The target is a phasin protein from Spirosoma endophyticum. Its binding site lies on helices and mixes hydrophobic, polar and charged side chains.

Target sequence: MDTTLNSIHMKNVRVGNHPFMDQSLIAKINSANVALQQLQPINGPTALIVSYVQIKTFCLDLLQANPDNPSFIQAFDMLNEANWKIASPMLDFYESKRVKSYQEAFSQLKATTQAAVTVLTQ

Starting design, a 64-residue minibinder with three helices: MLAELFSRYDDLLYLRSKGKVSDEEVDKVYNEIRKVLKEEYGMDDEEIKKLVYEYLRIVKKVYQ

Structures and outcomes here are all computed, with the effect of each change inferred from a modelled interface rather than measured. Each round makes substitutions in the baseline, the best binder so far.

Q: Binder I58 rests against target I49, Y52, N83 and A87, binder L37 grazes target Q54, and binder R57 has no steady partner. What do L37→S, R57→Y and I58→N do together?

A: Predicted affinity falls sharply, and the binder cannot be placed reliably. Polar asparagine probably suits the largely hydrophobic patch around position 58 poorly, though the other substitutions may contribute.

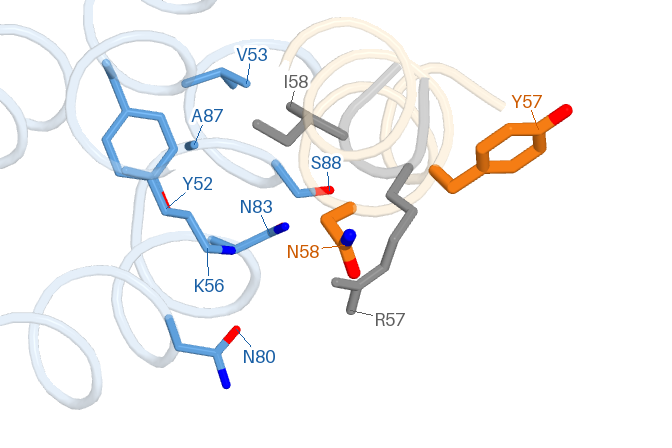
I58→N and R57→Y are overlaid on the baseline pose near target Y52, N83 and A87, with old side chains gray, new ones orange and target residues blue. Throughout, dashed lines are the polar contacts of just the one model drawn; only those that persist from model to model count as bonds in the text.

Q: Binder F6 leans on target V50, and binder K60 forms a salt bridge with target D92. What follows from F6→S and K60→M, plus R57→M at an unengaged position?

A: Predicted affinity decreases greatly, with no dependable binding mode. Losing the aromatic contact, the charge pair or both could be responsible.

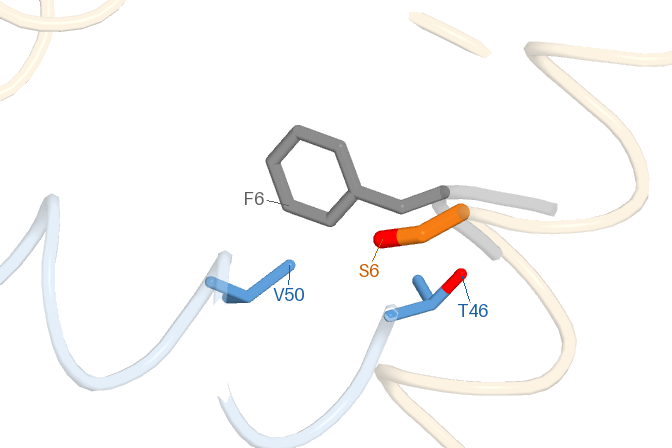
F6→S is overlaid on the baseline pose beside target T46 and V50.

Q: Binder R57 makes no lasting target contact. What about R57→K alone?

A: Predicted affinity is essentially unchanged, so the starting design remains the baseline. Lysine keeps the positive charge and likewise finds no partner, which may explain the tolerance.

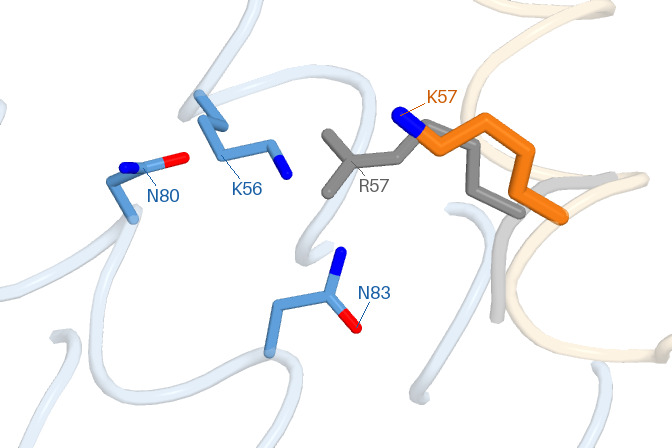
R57→K appears with target K56, N80 and N83.

Q: The next round combines E24→S, L51→R and I58→E. Binder E24 has no steady contact, L51 meets target V53 and Q54, and binder I58 covers the patch around target I49. How does it fare?

A: There is a large fall in predicted affinity, and placement becomes uncertain. Putting charges where hydrophobic side chains packed is a likely cause, since stripping water from a charge is costly.

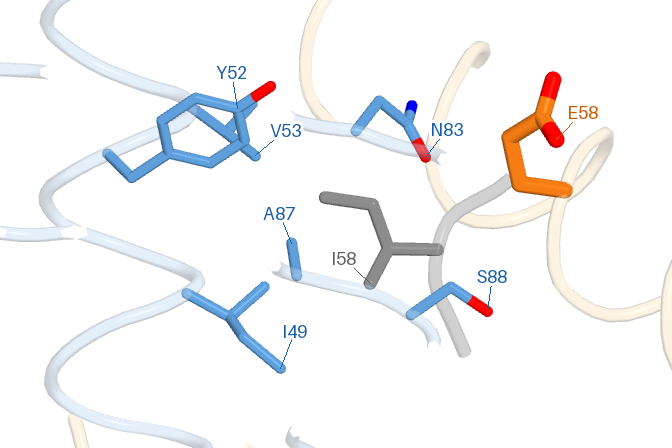
I58→E is superimposed on the baseline pose among target I49, Y52 and A87.

Q: Binder L51 touches target V53 and Q54, while binder E54 touches target V53 and pairs with target K56. What comes of L51→N with E54→W?

A: Predicted affinity falls steeply, leaving no trustworthy pose. The changes remove both a hydrophobic side chain and a salt-bridging charge, and either loss might matter.

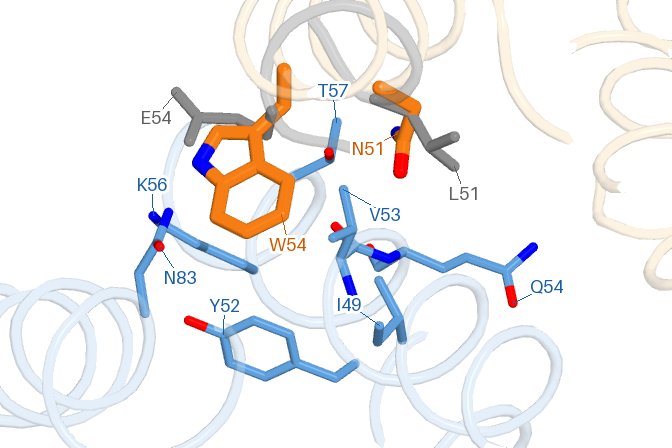
E54→W and L51→N are overlaid on the baseline pose by target V53, Q54 and K56.

Q: Binder Y53 has no steady contact with the target. What happens when Y53→F removes its hydroxyl?

A: Predicted affinity rises, and this variant becomes the baseline. Binder F53 has no steady target contact either, so the contacts do not explain the gain.

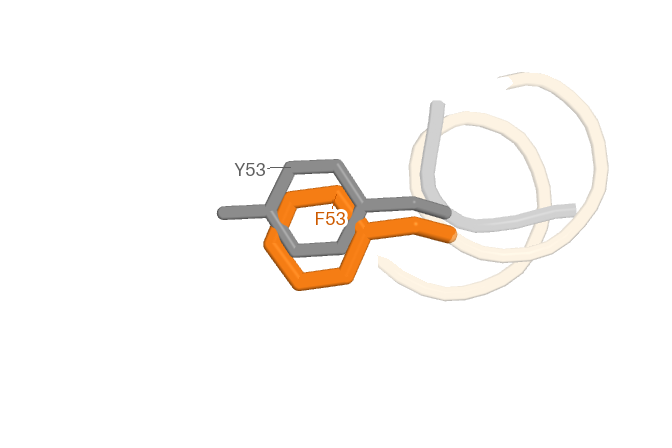
Y53→F is shown with no target residue near enough to draw.

Q: Binder E54 lies against target V53 and forms a salt bridge with target K56. What does E54→K do?

A: Predicted affinity decreases sharply, and no reliable pose emerges. Reversing the charge probably turns attraction to target K56 into repulsion.

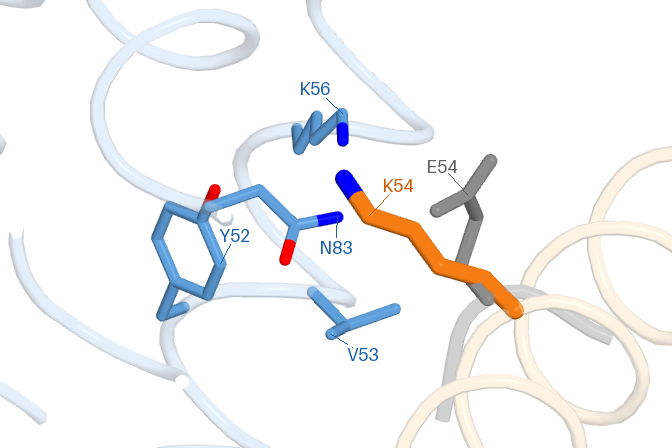
E54→K is superimposed on the baseline pose near target V53 and K56.

Q: Binder E47 touches target T57 and the like-charged D61. Binder K50 pairs with target D61 and hydrogen-bonds to target Q64. What results from E47→R with K50→M?

A: Predicted affinity falls a long way. Binder R47 takes over the bonds to target D61 and Q64, but binder M50 has no steady contact, and the backbone of binder G42 loses its hydrogen bond to target K28. Moving the positive charge may shift how the binder sits.

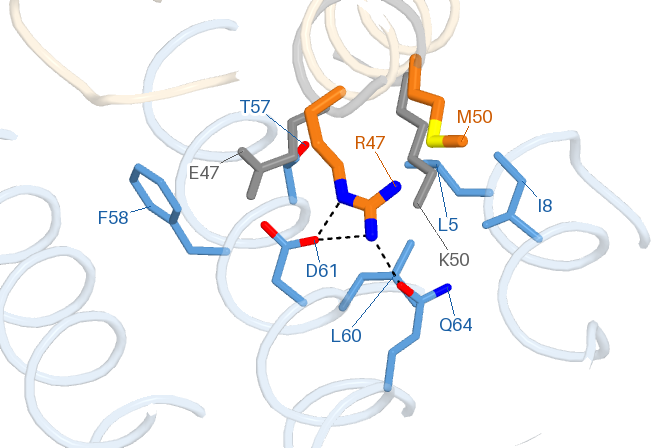
E47→R and K50→M appear with target T57, D61 and Q64.

Q: Binder K61, in the loop after helix 3, has no regular partner in this baseline. How does K61→Y fare?

A: Predicted affinity decreases. The tyrosine only brushes target S88, perhaps too little to make up for losing lysine's charge.

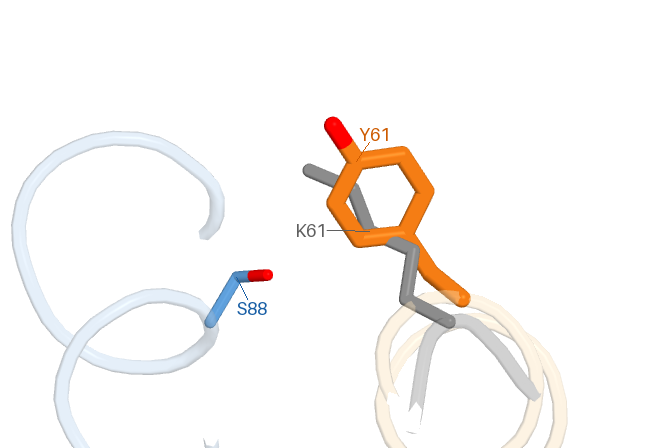
K61→Y is shown beside target S88.

Q: Binder A3 meets target A47, binder F6 meets target V50, and binder Y55 spans target T46, I49 and V50. What do A3→S, F6→L and Y55→L bring?

A: They bring a large decrease in predicted affinity and an uncertain pose. Leucines may cover the surface around target V50 less well than aromatic rings, but no substitution is isolated.

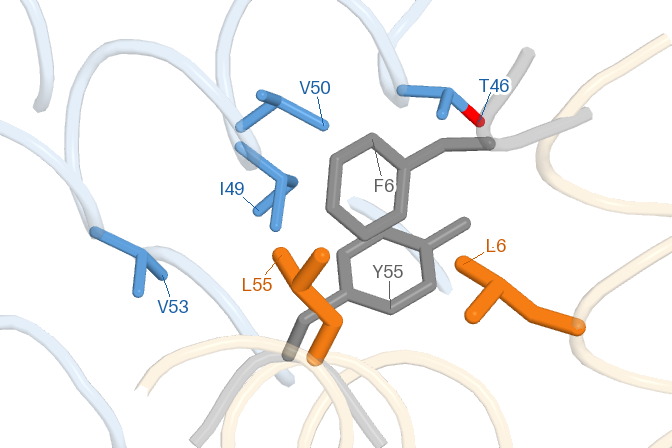
Y55→L and F6→L appear with target T46, I49 and V50.

Q: Binder L51 sits against target V53 and Q54. What does L51→R do on its own?

A: Predicted affinity falls sharply, with no convincing placement. This substitution is enough by itself, suggesting that the spot cannot accommodate a long, charged side chain.

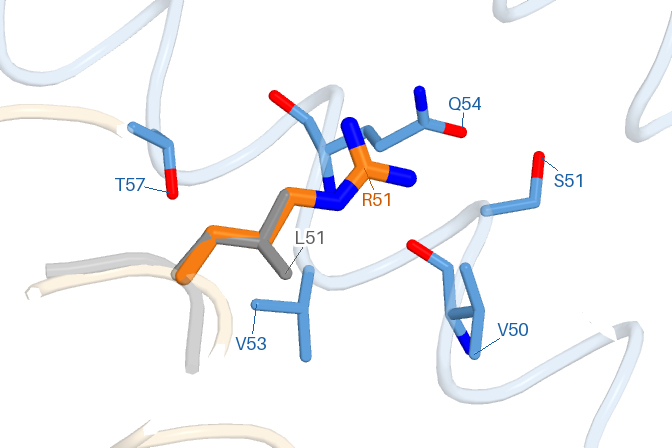
L51→R is overlaid on the baseline pose among target V50, V53, Q54 and T57.

Q: Binder L2, early in helix 1, contacts target V50. What is the effect of L2→Y?

A: Predicted affinity falls. Tyrosine keeps that contact and adds a hydrogen bond to target Q54, so the contacts leave the loss unexplained. An extra bond does not guarantee a gain.

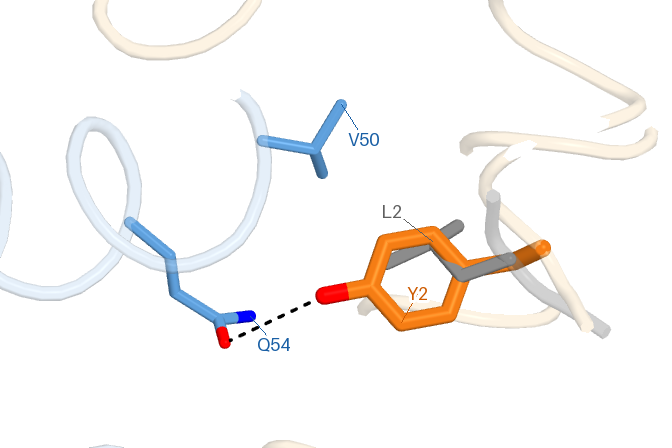
L2→Y is shown with target V50 and Q54.

Q: Binder E46 has no steady partner, L51 touches target V53 and Q54, and binder I58 now touches target I49, Y52 and N83. What follows from E46→V, L51→M and I58→V?

A: Predicted affinity increases, and all three join F53 in the baseline. Binder M51 keeps leucine's contacts and also reaches target V50 and T57. Binder V58 nestles against target I49 and A87, with a backbone hydrogen bond to target S88. Unlike the earlier replacements at 51 and 58, these stay hydrophobic, which probably helps, though the credit cannot be divided among the three.

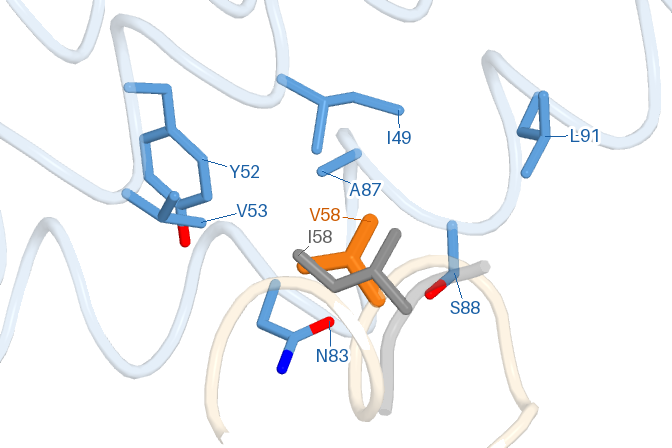
I58→V appears among target I49, A87 and S88.

Q: Binder S7 only grazes target T46, and binder E47 lies against target D61. What happens with S7→E and E47→S?

A: Predicted affinity rises, and both are carried forward. Binder E7 rests on target T46 and hydrogen-bonds to it, while binder S47 hydrogen-bonds to target D61. The gain could come from the new contacts, relief of repulsion between negative charges, or both.

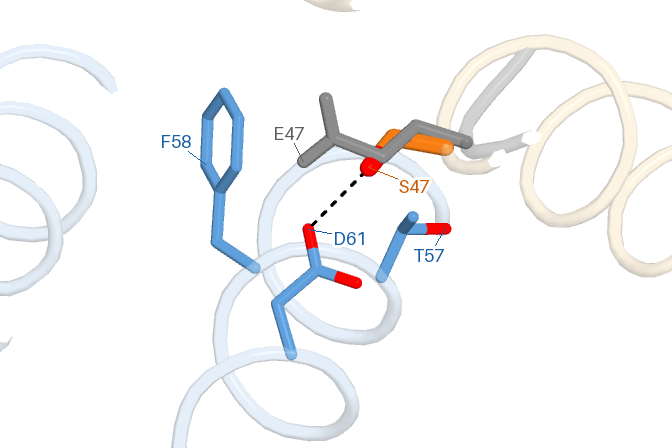
E47→S is shown near target T57, F58 and D61.

Q: Binder F6 contacts target V50, and binder loop residue M43 lies on target Q54 and F58. How do F6→M and M43→I fare?

A: Predicted affinity decreases greatly, and the pose becomes unreliable. Both replacements are hydrophobic, so shape may matter: one removes a flat ring, and the other puts a branched side chain in place of a flexible one.

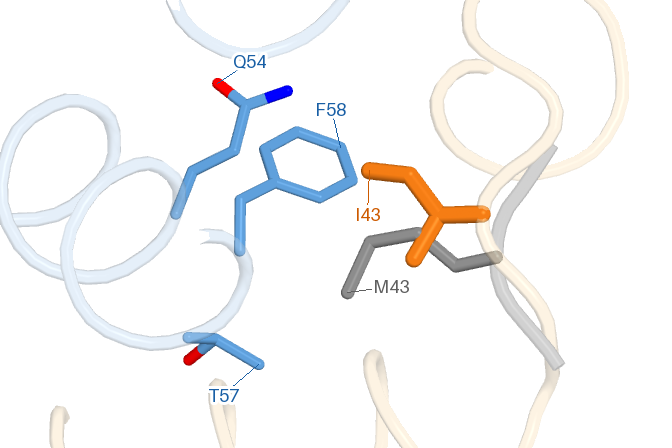
M43→I appears beside target Q54, T57 and F58.

Q: Binder F6 meets target V50, binder L37 skims target Q54, and binder M43 touches target Q54 and F58. What about F6→D, L37→Y and M43→L?

A: Predicted affinity falls steeply, without a dependable pose, and the baseline stands. Aspartate beside hydrophobic target V50 is a plausible cause, although the other changes could also disturb packing.

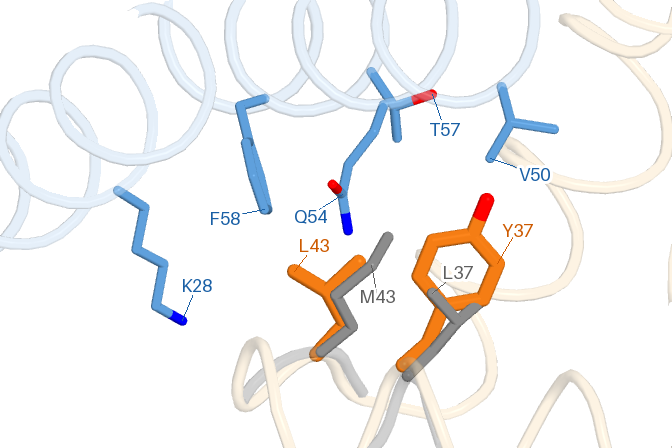
M43→L and L37→Y are overlaid on the baseline pose near target K28, Q54 and F58.

The best design overall carries S7→E, E46→V, E47→S, L51→M, Y53→F and I58→V. Its predicted affinity is far above the starting design's, and its interface is modelled with confidence.

Final sequence: MLAELFERYDDLLYLRSKGKVSDEEVDKVYNEIRKVLKEEYGMDDVSIKKMVFEYLRVVKKVYQ

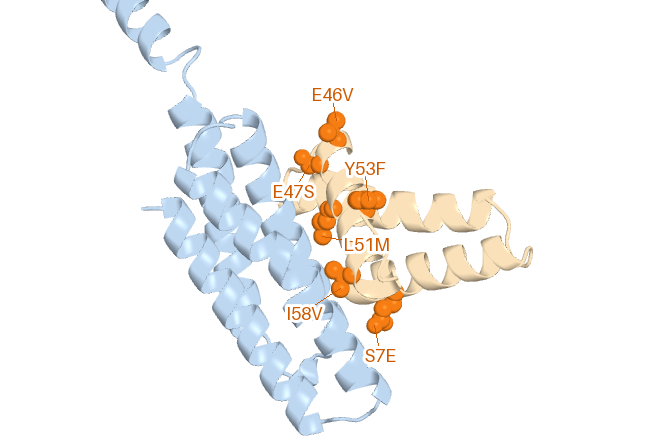
The whole final complex shows the target in pale blue and the binder in pale orange, with side chains that differ from the start as orange spheres.

For this target, the predictions favor hydrophobic coverage of the helix bearing I49, V50 and V53. The binder supplies it through L2, A3 and F6 on helix 1 and M51, Y55 and V58 on helix 3. Binder V59 extends the packing to target L91, and binder Y41 and M43 cover target Q54. Binder positions 51 and 58 appear to want nonpolar side chains. Keeping aromatic rings at 6 and 55 and methionine at 43 looks prudent, although these were changed only in combinations. Phenylalanine is favored over tyrosine at binder position 53, despite making no steady contact.

Around that core, the predictions favor polar partners: binder E54 for target K56, binder K50 and S47 for target D61, and binder E7 for target T46. The best model also retains the backbone bond from binder G42 to target K28, and pairs target D92 with binder K61 instead of K60. The changes to avoid in the binder are arginine at 51, lysine at 54 and tyrosine at 2 or 61, and probably also polar side chains at 6 or 58 and moving the positive charge from 50 to 47.